# Nanobody variants against a NIPSNAP domain-containing protein

The target is a NIPSNAP domain-containing protein from Actinomycetes.

Target sequence: MAEYMLAQLRLRYGFATLERYNATMPLVRDLFESQGIRLRHGVVTRVGPLFEAWNLWEIEDQGHVARAFAALASSPSPEFETVAQALDEIVVSEDVRYLESLPFSPV

Starting nanobody, numbered sequentially along the chain: QVQLVESGGALVQPGGSLRLSCAASGRTDDILGFRWYRQAPGKEREWVAYINLIGDRILYEDSVKGRFTISRDDARNTVYLQMNSLKPEDTAVYYCAAILPRGVRIKLYWGQGTQVTVSS

The two are predicted to dock like this:
């Protein structure tokens, strides 16, 4: 049974922000994947609250993200600093849900 | 919020030693670790050293390995950078950063920096 973390990010309004978000998130994906957290879907609203992005991450358990942060904080990689600053500048708020798959889910 | 204050920067001759301090105050209970960075004139800020909260994981940038030692005083919420065998290329403003989780992101909190100058 797969477990997930859904991150719902509200971004600063503007297409320049979305462009920077699209440039930043591949680095975030690579950093999380180095810790075993896989990105399953990344989406942005087309109709509804604009400049809202949802990322569905596959995790081992609820503590997985905290362990990943601890490991990444000890990394010498300059990408960690770049990603942290970029997201701090473009994300207004976030909402997080921990989820598990239901039996009818195709994946 | 976390506040960081660096101290100990000075003018020193090549081959000399210097000890920097970084005192953390405010909401410090969530800190994951500390890093030292430096920025020379006209250059990008670069990572120098890291110590985790417990002090049992320590990392150094290759050019300072064996010359610099990072350490931590739990009782004082203070991080140190002992710099030995200083070279002119070590001249920079040195910054301490604390690493904290914020939601599903990590945030760095920075001090104001302390100037180290190595020259004859």

All structures and binding effects described here are computed, and none is measured.

## R35Y

Replacing R35 in the binder's CDR1 with tyrosine makes the modelled interface deteriorate relative to the starting design. The arginine hydrogen-bonds to the backbone of target A73 and S75 and rests against F80. Tyrosine could supply a packing surface, but probably cannot reproduce the reach and multiple hydrogen-bond donors of arginine. The variant cannot be placed reliably on the target, so its own contacts are unknown.

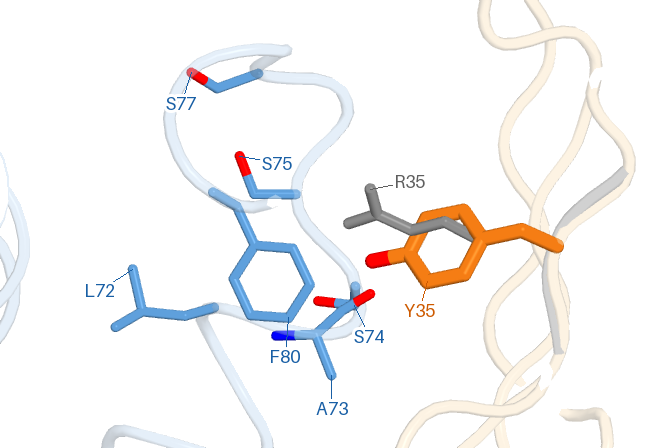
R35Y laid onto the earlier pose near target A73, S75 and F80, with the old side chain gray, the new one orange and target residues blue. In every panel, a dashed line is a polar contact in that particular model; a bond that most other predictions lack is treated as absent in the text.

## L32A

With L32A, also in CDR1, the nanobody is predicted to bind more weakly. Leucine lies against target F69 and A73, a turn apart on a helix. The model leaves the variant's position uncertain, but a lone methyl group is probably too short to cover this nonpolar patch.

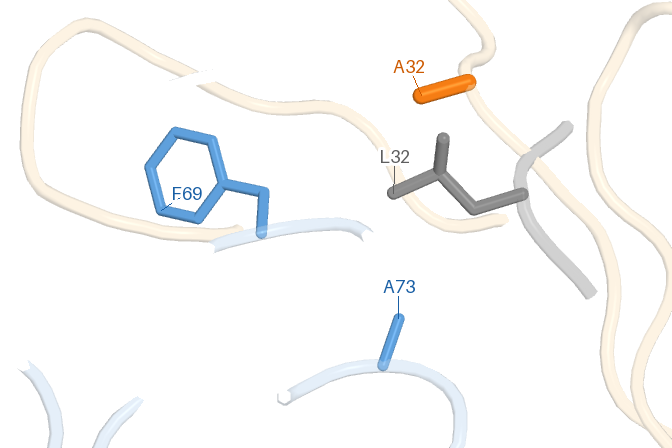
L32A beside target F69 and A73.

## K107D

The modelled interface deteriorates when K107 in CDR3 becomes aspartate. Lysine lies along target D88 and forms a salt bridge with it. No dependable structure emerges for the variant, although reversing the charge would be expected to turn that attraction into repulsion.

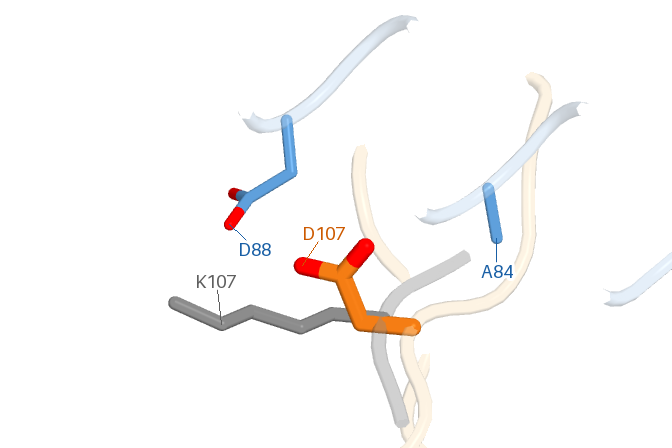
K107D laid onto the earlier pose, with target A84 and D88.

## I99T and I106L

A variant combining the CDR3 edits I99T and I106L is predicted to bind more weakly. Binder I99 touches target A73, while I106 sits against target F69 and F80. Threonine is smaller and more polar than isoleucine, and leucine branches at a different carbon, so either could loosen a nonpolar fit. The new contacts are uncertain, and neither edit can be singled out.

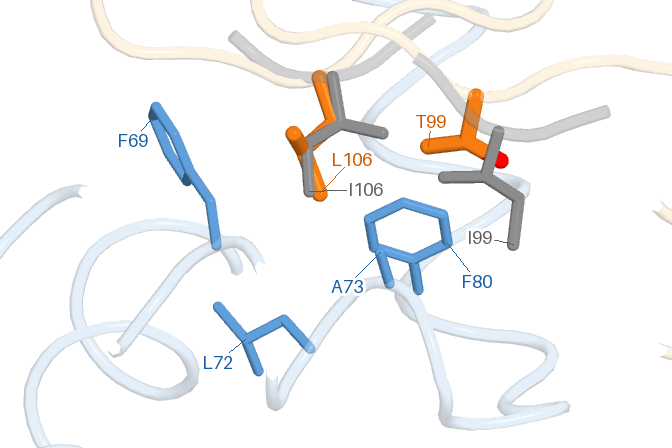
I99T and I106L among target F69, L72, A73 and F80.

## K107H

Histidine in place of binder K107 gives weaker predicted binding. It is shorter than lysine and mostly uncharged at neutral pH, making it a poor substitute in the salt bridge to target D88. Although the complex is not modelled with confidence, this result and K107D together suggest that the position needs a positive charge with enough reach.

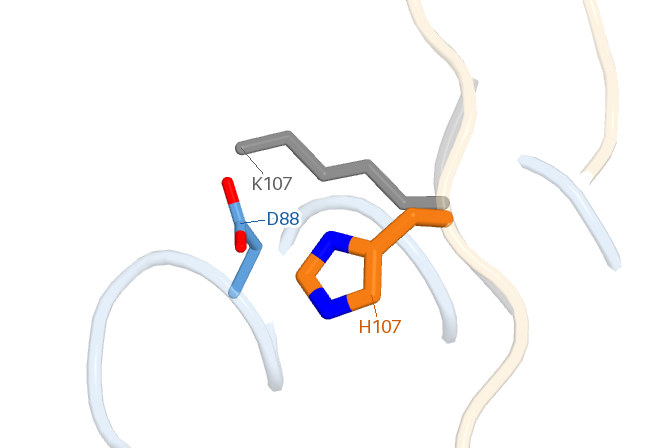
K107H next to target D88.

## V104K

On changing V104 in CDR3 to lysine, the modelled interface deteriorates. Valine rests on target strand residues M5, A7 and V96, and its backbone hydrogen-bonds to E94. Where lysine would settle is unclear, but burying a charge among those nonpolar side chains is likely to be costly. The starting design is still the running best.

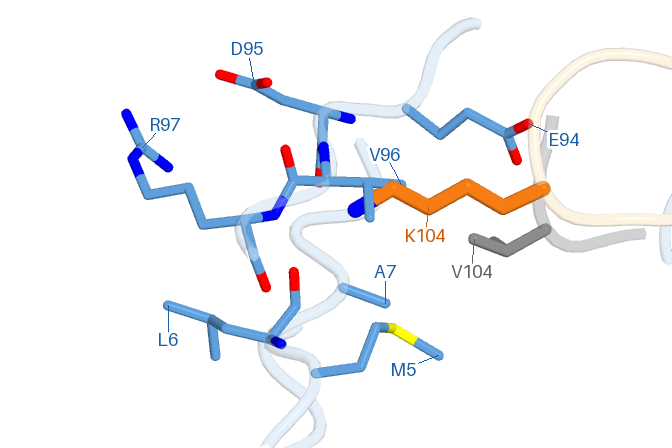
V104K laid onto the earlier pose, near target M5, A7, E94 and V96.

## Y50I

The CDR2 edit Y50I yields a nanobody predicted to bind far more tightly. Tyrosine contacts target A73 and S74, whereas isoleucine contacts S74 and P76, where the helix gives way to a loop. Binder L59 also comes to rest on target P76.

A compact, branched side chain appears to suit this corner better than a long aromatic one, perhaps by letting CDR2 close around the nonpolar proline ring. Y50I is carried forward in the running best.

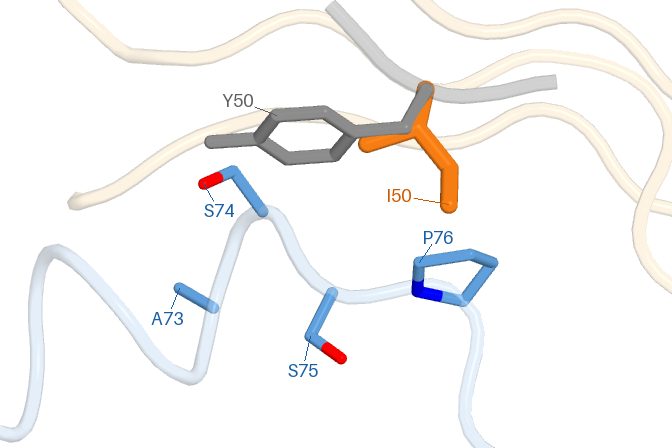
Y50I alongside target A73, S74, S75 and P76.

## R102T and G103P

The modelled interface improves with the neighbouring CDR3 edits R102T and G103P. Binder R102 pairs with target D88 in the starting design, but in the running best it only grazes E94. Threonine makes a hydrogen bond to that glutamate. Proline gives up glycine's backbone hydrogen bond to target E94 and instead lies against E94 and V96.

Elsewhere, binder V104 trades contact with target M5 for E94, binder I106 reaches target L72, and binder L108 reaches target E81. The new hydrogen bond may help, as may proline's stiffening of the loop, but the two contributions cannot be separated. Both edits join the running best.

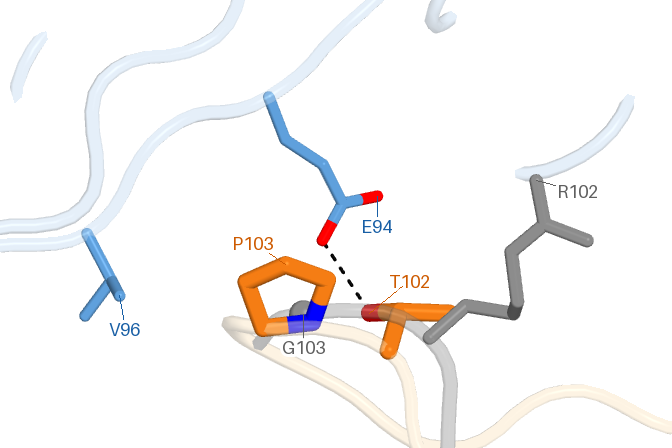
R102T and G103P with target E94 and V96.

## R35T and R105Y

Predicted binding is far weaker when R35T in CDR1 accompanies R105Y in CDR3. In the running best, binder R35 hydrogen-bonds to the backbone of target L72, A73 and S75, leans on F80 and forms a salt bridge with E81. Binder R105 touches target L87 and pairs with E94.

The variant has no trustworthy placement. Removing both positive charges opposite acidic residues is a plausible cause of the decline, though each edit's share is unknown. Both arginines stay.

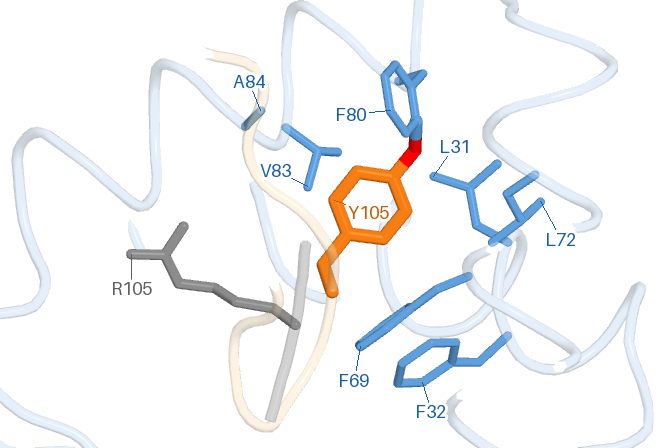
R105Y with target residues including F32, F69, L72 and F80.

## L32N and L108F

Pairing L32N in CDR1 with L108F in CDR3 makes the modelled interface deteriorate sharply. Where binder L32 fits against target F69 and A73, asparagine only brushes these residues and A70. Binder F108 keeps leucine's contacts with target F80 and E81 and adds A84.

Binder V104 regains target M5, but R35 loses target F80 and the L72 backbone, and L59 leaves target P76. Given the L32A result, a polar amide at the nonpolar patch is a reasonable suspect, although the larger ring at binder position 108 may also contribute. Neither edit is kept.

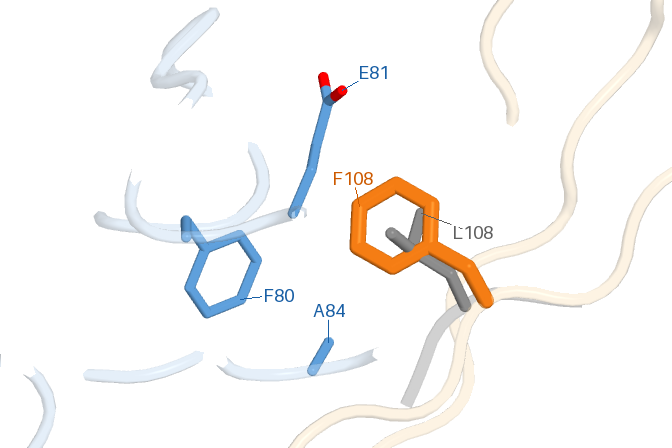
L108F beside target F80, E81 and A84.

## I99Y

The I99Y variant is predicted to bind more weakly than the running best. In CDR3, isoleucine now contacts target A73 and F80. Tyrosine leaves A73, extends across F80, E81 and A84, and hydrogen-bonds to E81. Binder R35, R45 and W47 also gain contacts, with target E81, Q85 and P78 respectively.

However, binder R35 loses its hydrogen bonds to the backbone of target L72, A73 and S75. The bulky ring seems to disturb that anchoring at a cost the added contacts do not repay, and isoleucine is retained.

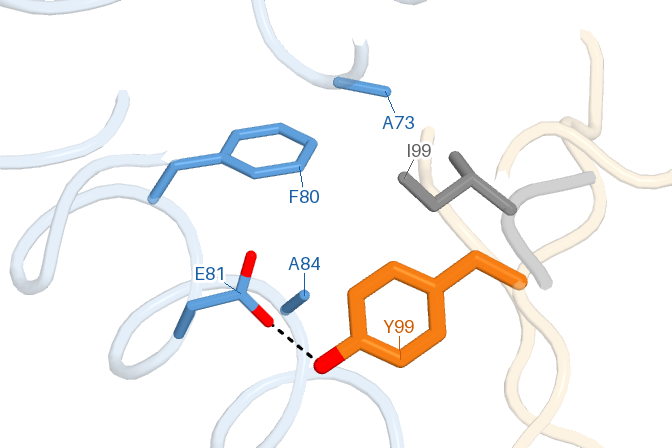
I99Y near target A73, F80, E81 and A84.

## V104F

Phenylalanine in place of binder V104 improves the modelled interface. Valine touches target A7, E94 and V96. The ring leaves V96 but keeps the others, and extends to strand residues M5, L9, N55 and W57 and helix residues V28 and F32. The backbone hydrogen bond to target E94 persists.

Binder R105 gains packing against target E94 as P103 loses it. Binder K107 no longer lies along target D88, and R35 gives up its bond to the target L72 backbone. Entering a largely hydrophobic pocket between sheet and helix plausibly outweighs these losses, though the comparison does not show that bulk is required. V104F becomes part of the running best.

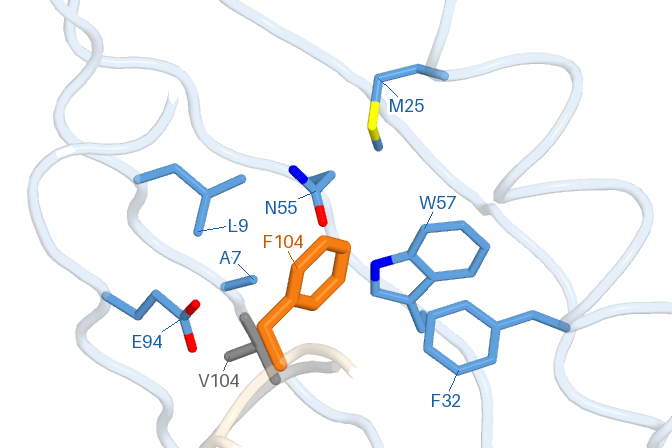
V104F among target A7, L9, M25, F32, N55, W57 and E94.

## R57Y

With R57Y in CDR2, the nanobody is predicted to bind much more weakly. Arginine rests on target S74, while tyrosine moves along to S75 and P76 and hydrogen-bonds to the P76 backbone. Binder N52 takes up target S74, and binder I50 reaches target E81.

Meanwhile, binder R35 loses target F80 and its bonds to the A73 and S75 backbone. As with I99Y, attractive local contacts appear to come at the expense of this anchoring. The edit is dropped.

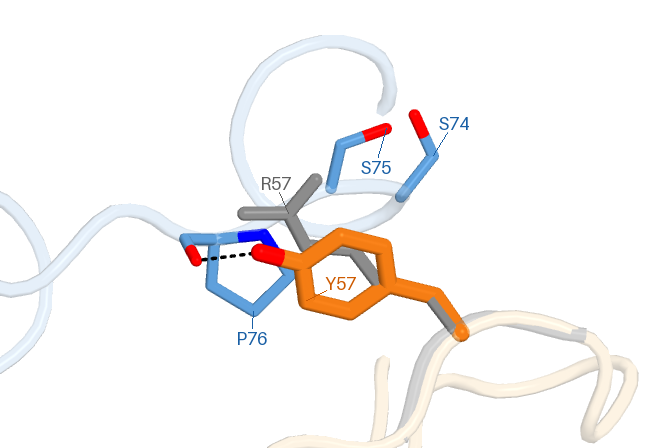
R57Y with target S74, S75 and P76, the old binder laid onto the new pose.

## I50R

The modelled interface deteriorates greatly when binder I50 becomes arginine. The new side chain still touches target P76 but no longer S74. Framework residue W47 is parted from target P76, and binder R35 from the backbone of target A73 and S75. Since tyrosine also fares much worse than isoleucine here, the site probably favors a compact nonpolar group over a large one with a polar end. I50 remains.

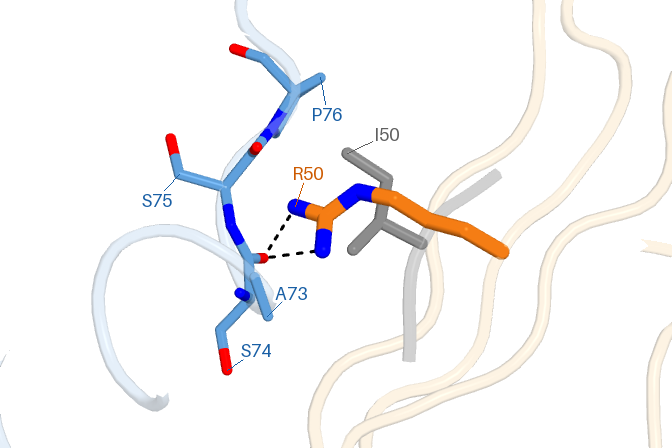
I50R alongside target A73, S74, S75 and P76.

## R57Q and I106Y

Together, R57Q in CDR2 and I106Y in CDR3 give far weaker predicted binding. Glutamine contacts target P76 in place of S74. Binder I106 nestles among target F69, L72 and F80, of which tyrosine keeps only F69 while touching A84 and hydrogen-bonding to its backbone.

The whole nanobody moves, gaining framework contacts with target P78 and Q85. Binder L32 loses target F69, and R35 loses the backbone of target A73 and S75. Tyrosine may be too large for the hydrophobic cluster, but R57Y shows that an edit at binder position 57 can be disruptive alone. Neither edit is carried forward.

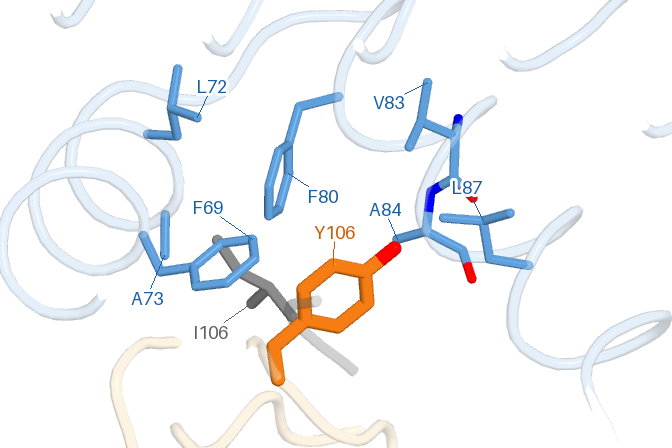
I106Y among target residues including F69, L72, F80 and A84.

## R105K

The CDR3 edit R105K causes the modelled interface to deteriorate severely. Arginine lies against target L87 and E94 and forms salt bridges with both D88 and E94. Lysine merely touches E94. The nanobody again repositions, gaining contacts with target E81 and Q85 while binder L32 leaves target F69 and R35 loses its bonds to the target backbone.

Positive charge alone appears insufficient. The broad guanidinium group can probably span separate carboxylates in a way that lysine's single amine cannot. The running best keeps R105.

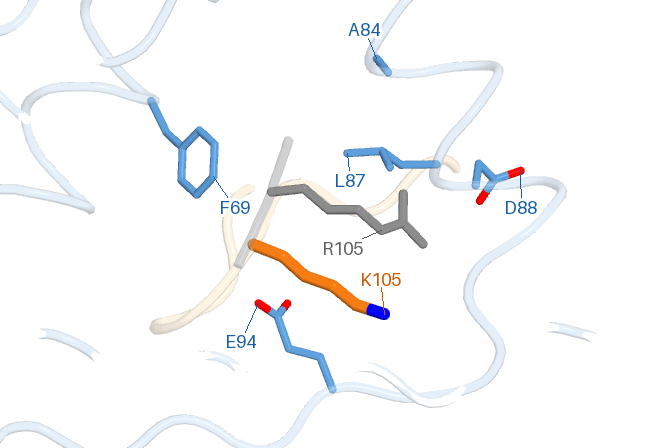
R105K with target F69, A84, L87, D88 and E94.

## F104T

Changing binder F104 to threonine leaves predicted binding about the same. Threonine gives up the ring's deeper contacts and sits on target A7 and V96. It preserves the backbone hydrogen bond to target E94 and adds another through its hydroxyl group. Binder P103 and K107 regain packing on target E94 and D88 respectively, while R105 loses its D88 salt bridge and its packing on E94.

A polar bond at the pocket's edge, with these nearby adjustments, may therefore be worth about as much as filling the pocket. The running best retains F104.

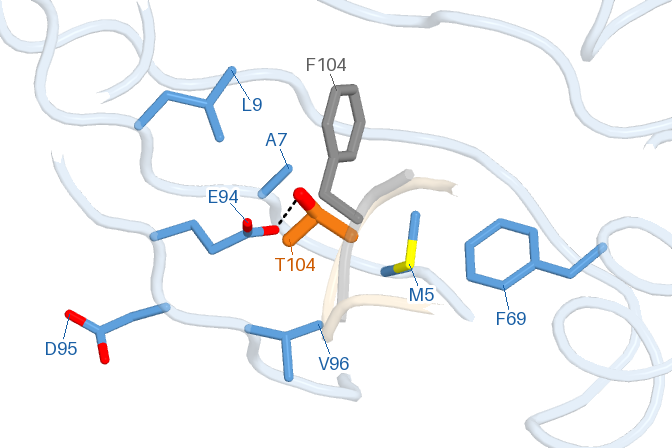
F104T near target M5, A7, L9, E94 and V96.

## Y50I, R102T, G103P and V104F combined

The best design in the series carries Y50I, R102T, G103P and V104F. It is predicted to bind far more tightly than the starting nanobody, and its interface is modelled with confidence.

Final sequence: QVQLVESGGALVQPGGSLRLSCAASGRTDDILGFRWYRQAPGKEREWVAIINLIGDRILYEDSVKGRFTISRDDARNTVYLQMNSLKPEDTAVYYCAAILPTPFRIKLYWGQGTQVTVSS

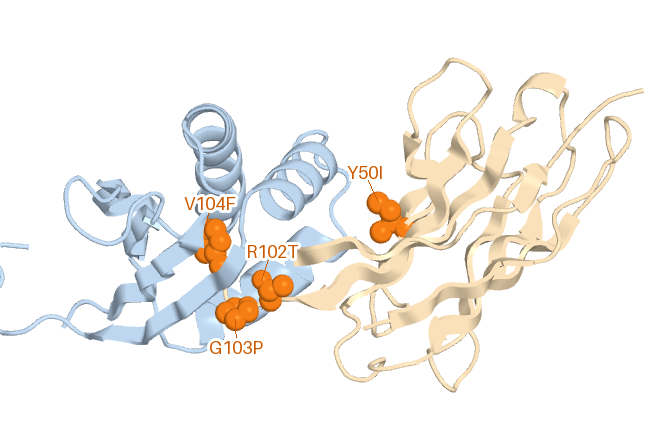
The whole final complex, with the target pale blue, the binder pale orange and the side chains that differ from the start as orange spheres.

## What the predictions favor

Around target F69, L72, A73 and F80, the predictions favor medium-sized aliphatic side chains: binder L32, I99 and I106, although I106 is changed only alongside other edits. At target S74 and P76, they favor compact, nonpolar I50, with R57 retained nearby.

The preferred charged residues are specific. Binder R35 ties into the backbone of target A73 and S75 and pairs with E81. Binder R105 spans target D88 and E94, and K107 supplies a further positive partner for D88. Against the target's strands, binder T102 and P103 are favored as a pair. Binder position 104 accepts either a pocket-filling phenylalanine or a hydrogen-bonding threonine, each keeping the backbone bond to target E94.

In the binder, the predictions argue against shrinking L32, removing the positive charge at 107, placing lysine at 104 or 105, and introducing tyrosine at 35, 57 or 99 or a large side chain at 50. Above all, they disfavor edits that pull binder R35 from the backbone of target A73 and S75, even when those edits add contacts elsewhere.